# Shaping a nanobody against the helices of an alkaline shock protein

The starting design was a 112-residue nanobody, modelled against a mostly helical face of an alkaline shock protein from Caloramator.

The target sequence, possibly a single domain of that protein: METEINVNEMGQVKIAPEVISLIASMAVSEVQGVSDLTAGFTGDMLEKVGVKSPGKGIKVQLGENEVLIDVYLIVEYGVVIPELAKEVQRKVKLSVETMTGINVTQVNVHIQGVNFQKEVKDDDKLKK

The starting nanobody: EVQLVESGGGLVQAGGSLRLSCVASGITVSKAALAWYRQPPGNERDWVATIVQEHLLYADSVKGRFTVSRDNAKNTLYLQMNSLEPEDTATYYCWDLKHEIWGQGTLVTVSS

Predicted starting complex, target first:
């Protein structure tokens, strides 16, 4: 009966997971405080067991009434992680829904690490 | 600062055609992820179409009648609307994913 009810309802041929992951990755990379999206260890493990990852650091699962997006990222030093995670969830959901018209059921954010490279050598301005 | 400016709206009879433009500044249209939305009077904004890289997506209600294209030299996104129906009456907006920015909108009125 369902599903697939009728394929038109799902729009399956028009909204491939790869397009969703592309949109999500673009959205995440614009959130302040996100240093990188990383396939990291998790992405590599999934490919080894035969699960294809459609994009760097993004996993998309399309079910009958579910669109689940998992985001794996590295954050910049000093961010307020809970607030950054909320912003990532918001941005991904908004961008995917606005760009595709589908409803995103859940966005899970996985912080894989922190980028400390910012140690600057700005040196100081001061010396003066 | 990113700006999107829509134009090309107007009054047209049912069955007619219009081409809307969204001129962008502060972003490069050829690399952007952009969408067209429309807001019928008194209603919420509805998704119309999207272009991301080489992928084009259309809402079922406009498929076959509307076409999205870009002119990279003019940094402009287009929405070609053919076979217009009164139900297509709305303010049309373009939207940029990266900056979450809407344009000001251009009104399309389709008379019967």
């Amino acid at each position: 009966m369902e599903t697939e009810i009728n394929v038109n309802e799902m729009g399956q041929v028009k909204i491939a997971p790869e397009v969703i992951s592309l949109i999500a990755s673009m959205a995440v990379s614009e959130v302040q405080g996100v240093s990188d999206l990383t396939a990291g260890f998790t992405g590599d493990m999934l490919e080894k067991v035969g699960v294809k990852s459609p994009g760097k650091g993004i996993k998309v699962q399309l079910g009958e009434n579910e669109v689940l997006i998992d985001v794996y990222l590295i954050v910049e030093y000093g961010v307020v992680i809970p607030e950054l995670a909320k912003e990532v969830q918001r941005k991904v959901k908004l961008s995917v829904e606005t760009m595709t018209g589908i409803n995103v059921t859940q966005v899970n954010v996985h912080i894989q690490g922190v980028n400390f490279q910012k140690e600057v050598k700005d040196d100081d301005k001061l010396k003066k | 600062e990113v700006q999107l400016v829509e134009s090309g709206g107007g009054l047209v009879q049912a069955g007619g055609s219009l081409r809307l433009s969204c001129v962008a500044s502060g972003i490069t249209v050829s690399k952007a992820a952009l969408a067209w939305y429309r807001q019928p009077p008194g209603n919420e904004r509805d998704w119309v179409a999207t272009i991301v890289q080489e992928h084009l997506l259309y809402a079922d209600s406009v498929k076959g009648r509307f076409t999205v294209s870009r002119d990279n030299a003019k940094n402009t996104l287009y929405l070609q609307m053919n076979s217009l129906e009164p139900e297509d009456t709305a303010t049309y907006y373009c939207w940029d994913l990266k900056h979450e920015i809407w344009g000001q909108g251009t009104l399309v009125t389709v008379s019967s």

All structures and binding outcomes here were computed, and none has been checked by experiment. Numbering runs sequentially along each chain and follows no antibody scheme.

The nanobody sat across two helices. Its CDR1 and CDR2 loops met the one carrying target Val19, Leu22, Ile23 and Met26, while CDR3 lay mainly along the one running through target Arg90, Lys91, Thr98 and Met99. Framework residues Tyr37, Trp47 and Trp102 gathered around the end of that second helix. Each substitution was made in the working design, meaning the best sequence so far.

## CDR2 across the two helices

Q53E placed a negative charge at binder Gln53, which had rested against target Leu22. The resulting complex was predicted to be far looser than the starting one. No reliable pose emerged, but a carboxylate may have been costly beside a nonpolar side chain.

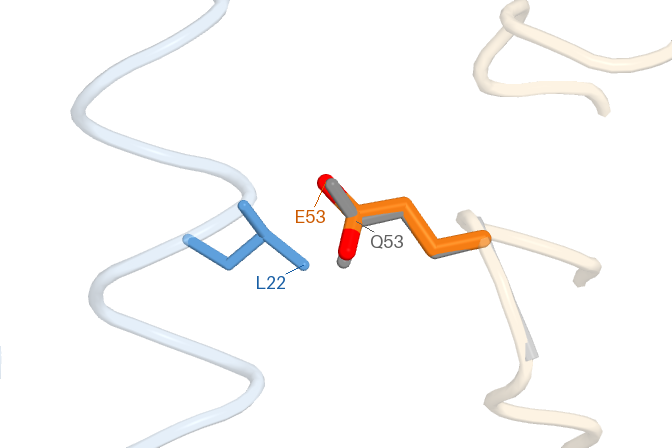
Q53E laid onto the earlier pose near target Leu22, with the old side chain in gray, the new one in orange and the target in blue. Throughout, dashed lines are the polar contacts of just the one model drawn; the text counts only contacts that most of the models share.

T50H replaced binder Thr50, which touched target Met99 and hydrogen-bonded to its backbone. Introducing it brought a steep decline in predicted binding. The variant could not be placed with confidence, and the imidazole ring was probably too bulky to reproduce threonine's close approach.

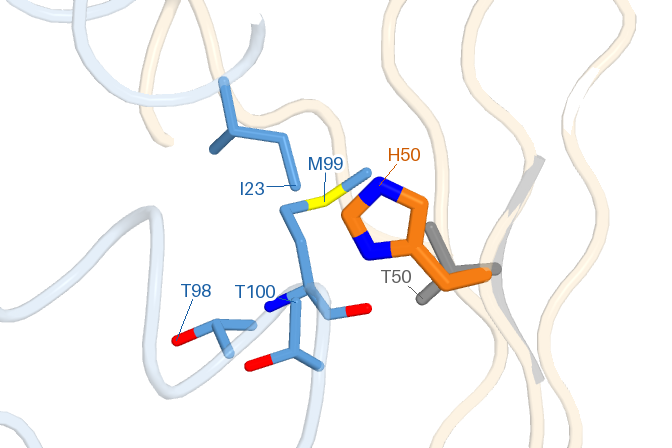
T50H on the earlier pose, with target Ile23, Thr98, Met99 and Thr100.

## CDR3 along the second helix

Binder Trp95 lay against target Thr98 and Met99, and W95Y exchanged it for a smaller aromatic residue. This variant was expected to bind far less tightly than the working design. Its position on the target was uncertain; tyrosine likely covered less of the helix than the broad indole had.

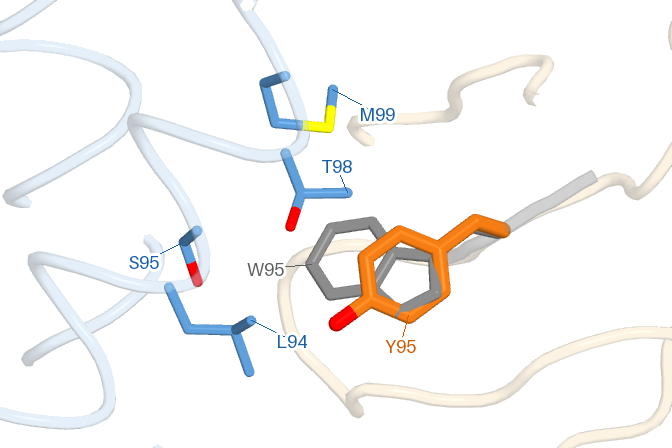
W95Y on the earlier pose, beside target Leu94, Ser95, Thr98 and Met99.

W95M offered the same two target residues a flexible, nonpolar chain in place of the tryptophan. With this modification, computed affinity fell sharply, and no dependable pose remained. Since neither tyrosine nor methionine could stand in, the site seemed to need tryptophan's size and flat shape.

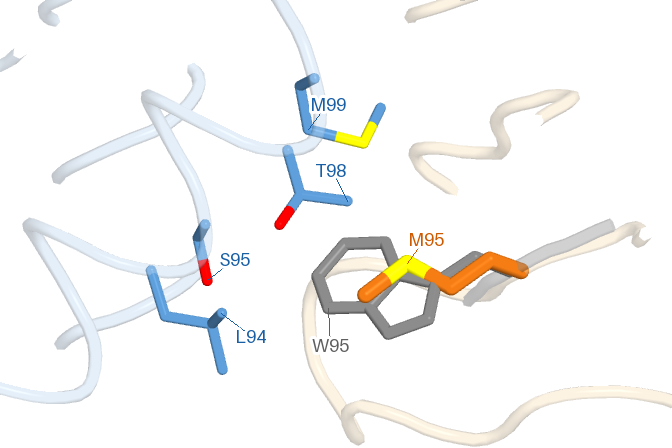
W95M on the earlier pose, facing target Leu94, Ser95, Thr98 and Met99.

E100Y removed the charge of binder Glu100, which formed salt bridges with target Arg90 and Lys91 and also touched Leu94. The sequence containing it was modelled as binding much more loosely. Its contacts could not be established, but any packing by the ring presumably failed to repay the lost charge pairing.

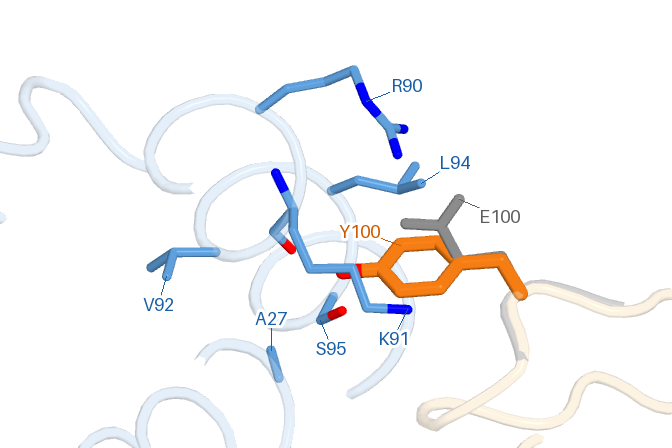
E100Y on the earlier pose, near target Arg90, Lys91 and Leu94.

## CDR2 beside target Met99 and Ile23

T50N put an amide where binder Thr50 had hydrogen-bonded to the backbone of target Met99. Its predicted effect on binding was strongly detrimental, and it left no trustworthy pose. Asparagine can also donate a hydrogen bond, so polarity alone was apparently insufficient without threonine's geometry.

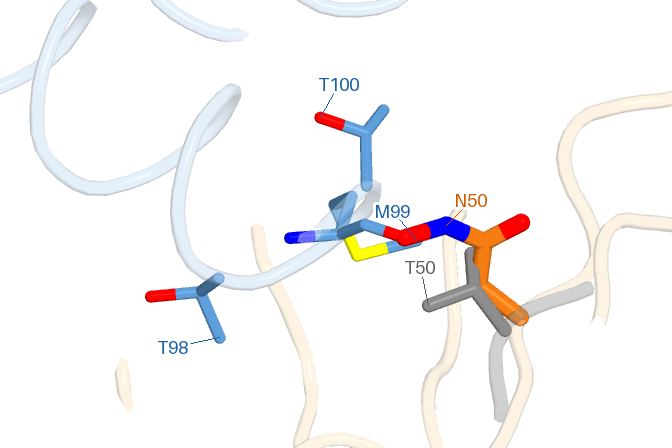
T50N with target Thr98, Met99 and Thr100.

V52M lengthened binder Val52, which sat against target Leu22 and Ile23. The complex bearing it was predicted to be far tighter than that of the working design. Met52 kept both contacts and also reached target Met26 and Met99, suggesting that its flexible chain filled nonpolar space between the helices. Elsewhere, binder Glu100 now lay near the like-charged target Glu87, apparently at a tolerable cost. V52M was carried forward in the working design.

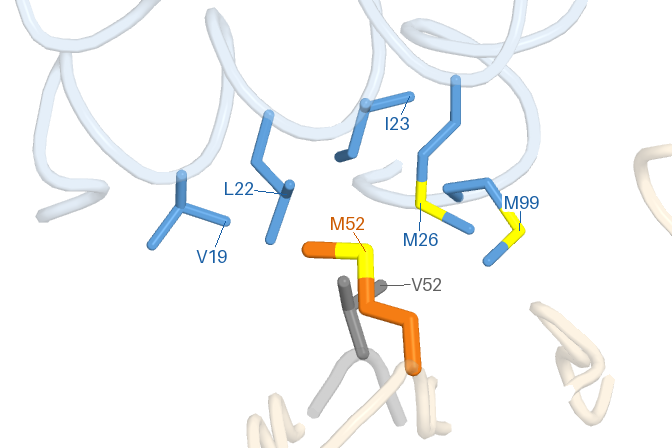
V52M among target Val19, Leu22, Ile23, Met26 and Met99.

## The loops surrounding target Met99

Binder Leu97 packed against target Ser95 and Met99, while its backbone hydrogen-bonded to Lys91. Introducing L97R gave a large drop in predicted binding relative to the V52M working design. No clear pose was found. Arginine would probably have brought a charge into a largely nonpolar spot, close to the already positive target Lys91.

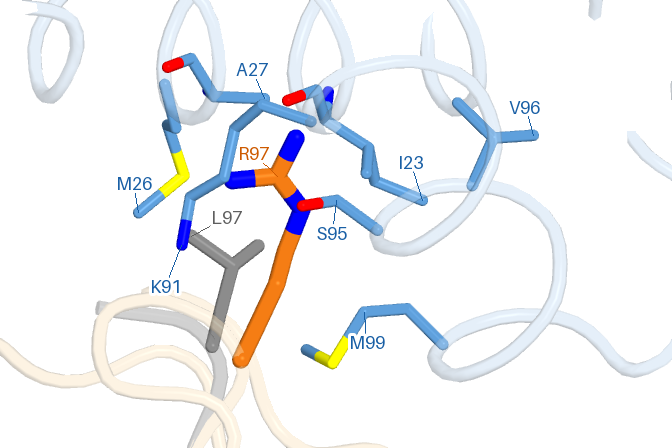
L97R on the earlier pose, with target Met26, Lys91, Ser95 and Met99 among its neighbors.

A33P changed CDR1's Ala33, which touched target Met26 and Met99. The proline variant was expected to bind much less tightly than the working design, and its placement was unresolved. Proline restricts the backbone and lacks an amide hydrogen, either of which might have distorted the loop.

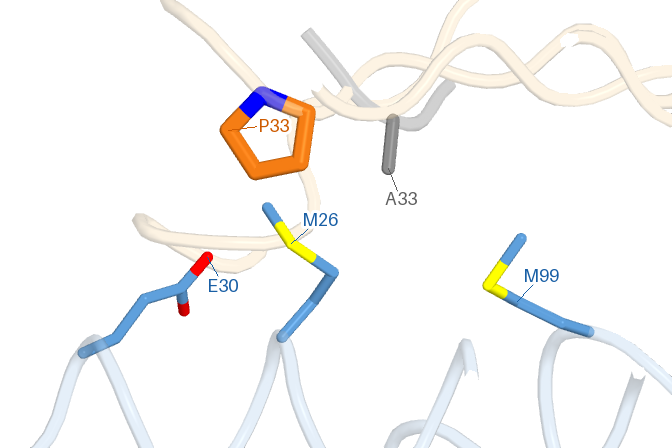
A33P near target Met26, Glu30 and Met99.

A33S added only a hydroxyl to that alanine, beside the same two target methionines. Modified this way, the binder lost much of its computed affinity and had no convincing pose. A hydroxyl may have shed its water there without finding a partner. Together with proline, this pointed to a need for a small, nonpolar residue with an ordinary backbone.

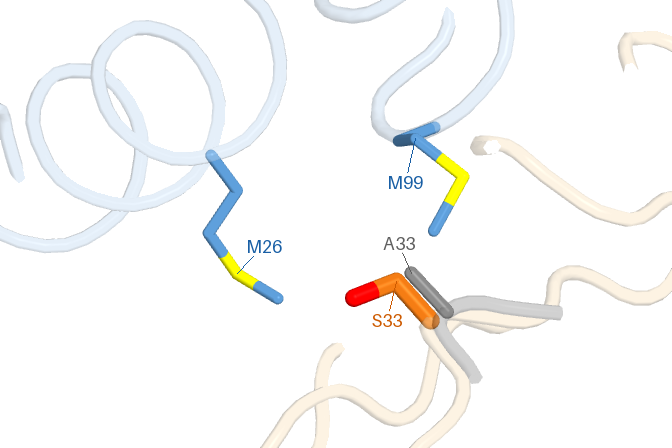
A33S beside target Met26 and Met99.

T50V kept the branched shape of binder Thr50, the hydrogen-bond partner of target Met99, but swapped its hydroxyl for a methyl group. This sequence was predicted to bind far more loosely. Although there were no reliable contacts to inspect, the near match in size suggested that the hydroxyl itself mattered.

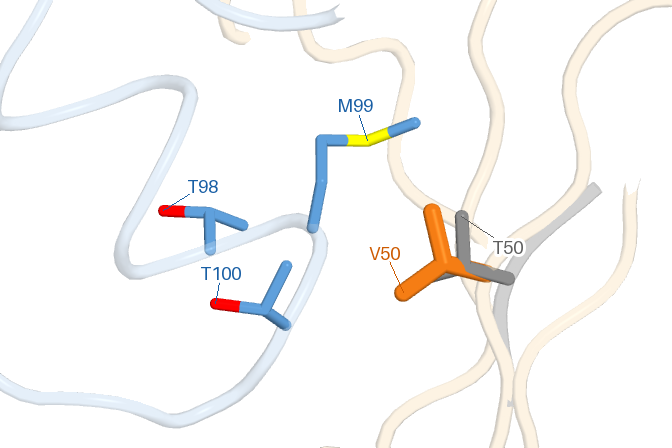
T50V on the earlier pose, against target Thr98, Met99 and Thr100.

## The charged patch and the end of the helix

E100Y was tried again with Met52 present, where binder Glu100 lay near target Glu87 while still pairing with Arg90 and Lys91. The modelled effect was severely detrimental, with no settled pose. The salt bridges seemed to be worth much more than any relief from repulsion.

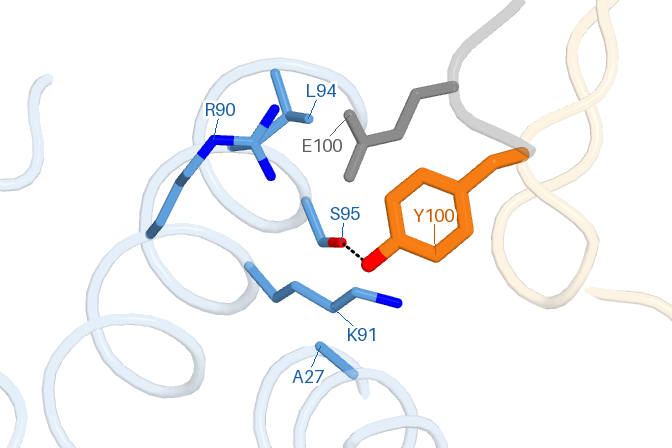
E100Y with target Ala27, Arg90, Lys91, Leu94 and Ser95.

A35I enlarged binder Ala35, which only grazed target Thr98 and Met99. The complex was predicted to be much looser than with the working design, and its arrangement was uncertain. Light contact need not mean spare room: isoleucine may have crowded the helix or the binder's own neighboring side chains.

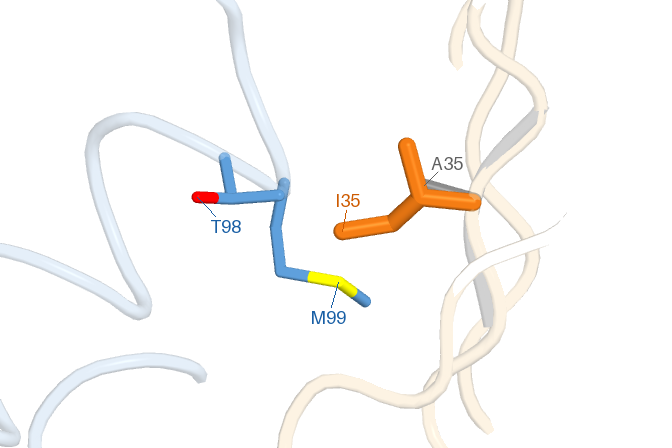
A35I on the earlier pose, next to target Thr98 and Met99.

T50Q put a longer polar chain where binder Thr50 met the backbone of target Met99. Introducing it caused a major decline in predicted binding, again without a credible pose. Glutamine probably overshot a hydrogen bond that called for a short side chain.

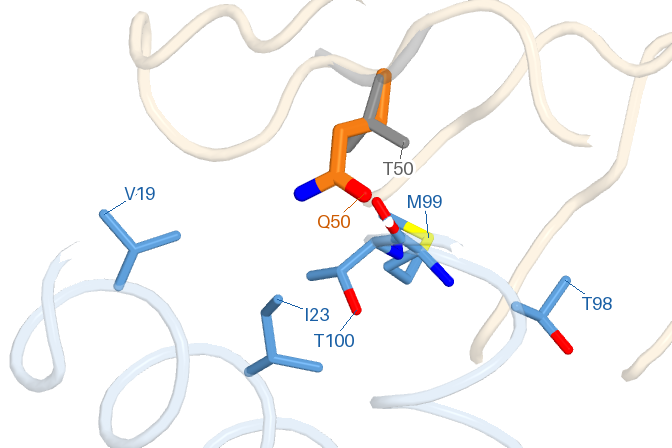
T50Q on the earlier pose, with target Val19, Ile23, Thr98, Met99 and Thr100.

## CDR1 and CDR3 around target Met99

L34T made binder Leu34, which had only glancing contact with target Met99, smaller and more polar. The variant was expected to bind about as well as the working design. Thr34 was similarly marginal to the interface, which may explain the tolerance, and the substitution was not kept.

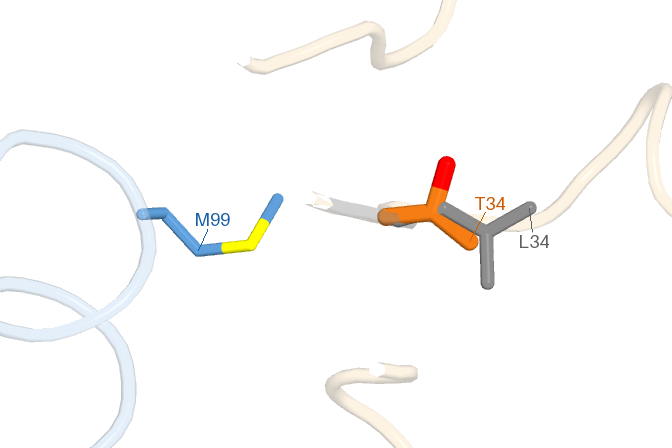
L34T with target Met99.

L34V shortened the same leucine at the fringe of target Met99 while keeping it nonpolar. With this change, predicted affinity rose. Val34 itself still hardly met the target, but neighboring binder Ala35 now packed against Met99, so the benefit was probably indirect. Similarly shaped threonine had given no gain, hinting that the adjustment needed a side chain both compact and nonpolar. L34V joined V52M in the working design.

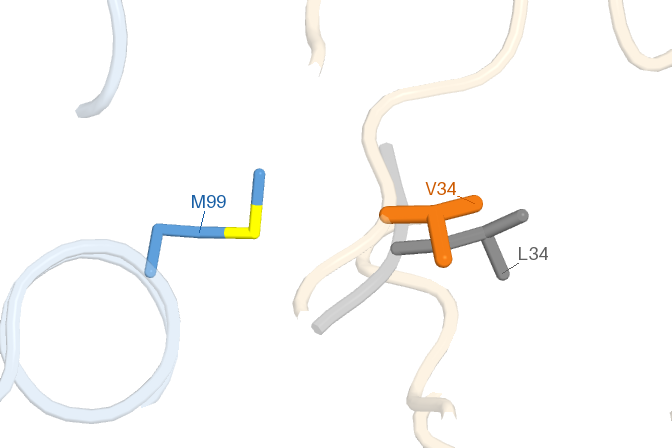
L34V with target Met99.

L97R was then repeated on this background, where binder Leu97 still touched target Ser95 and Met99 and kept its backbone bond to Lys91. The sequence was computed to bind far more loosely and could not be positioned reliably. The repeat supported the idea that a long, charged side chain did not suit this site.

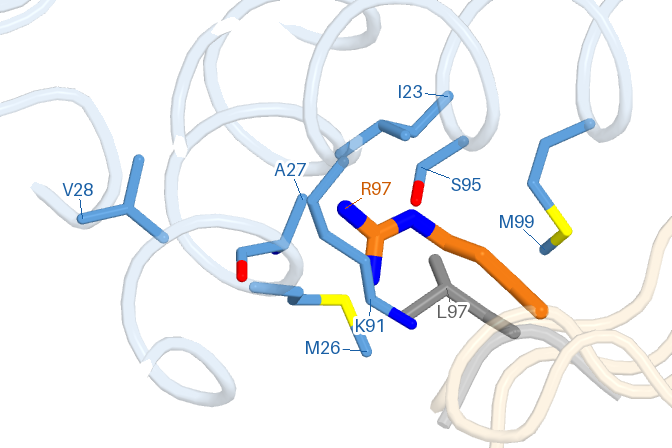
L97R on the earlier pose, near target Ile23, Met26, Lys91, Ser95 and Met99.

## CDR2 over target Leu22

H55Y enlarged the ring of binder His55, which in the working design leaned on target Leu22. Its predicted effect on binding was about neutral. Tyr55 touched target Val19 as well as Leu22, but the contacts did not explain why that brought no gain. His55 stayed.

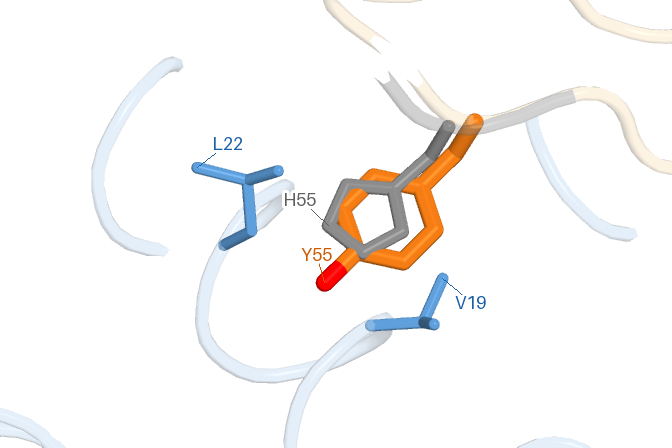
H55Y beside target Val19 and Leu22.

Q53E was revisited with Val34 and Met52 in place and binder Gln53 still resting on target Leu22. The complex was predicted to be about as tight as that of the working design, so Gln53 was retained. Glu53 made no consistent target contact. The same substitution had been very damaging in the starting design; perhaps better packing elsewhere now made this contact dispensable.

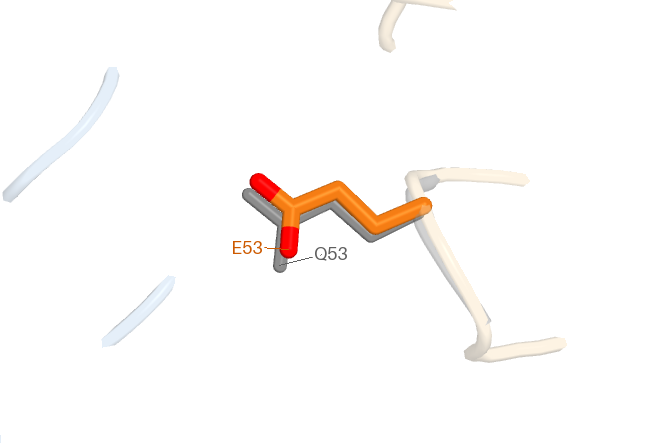
Q53E with the old binder laid onto the new pose, and no target residue close enough to be drawn.

## What this target wants from a binder

The best design overall carried L34V/V52M. It was predicted to bind far better than the start, with a confidently modelled interface.

Its sequence: EVQLVESGGGLVQAGGSLRLSCVASGITVSKAAVAWYRQPPGNERDWVATIMQEHLLYADSVKGRFTVSRDNAKNTLYLQMNSLEPEDTATYYCWDLKHEIWGQGTLVTVSS

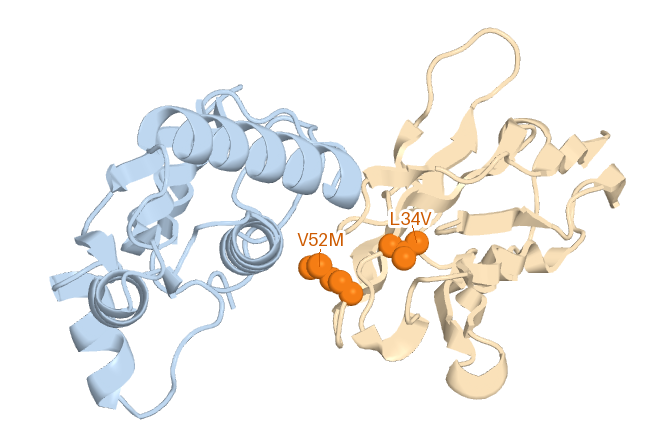
The whole final complex, with the target in pale blue, the binder in pale orange and the L34V/V52M side chains as orange spheres.

The predictions favored a close, mostly nonpolar fit around target Thr98 and Met99, secured by hydrogen bonds to the target backbone from binder Tyr37, Trp47 and Thr50. Binder position 50 appeared to need a short side chain with a hydroxyl, since histidine, asparagine, valine and glutamine all fared badly. Nearby, the models preferred a broad tryptophan at 95, a nonpolar leucine at 97 and small alanines at 33 and 35. Binder Glu100 supplied the negative charge facing target Arg90 and Lys91.

The predicted gains came from a longer, flexible nonpolar residue at binder position 52, which reached both helices, and a compact nonpolar one at 34, which seemed to help its neighbor pack. Positions 53 and 55 each tolerated a substitution once those were in place.

The predictions argued against shrinking binder Trp95, charging position 97, trading Glu100 for tyrosine, adding bulk at 35, or putting serine or proline at 33. They favored preserving that snug center while extending nonpolar contact across target Leu22, Ile23 and Met99.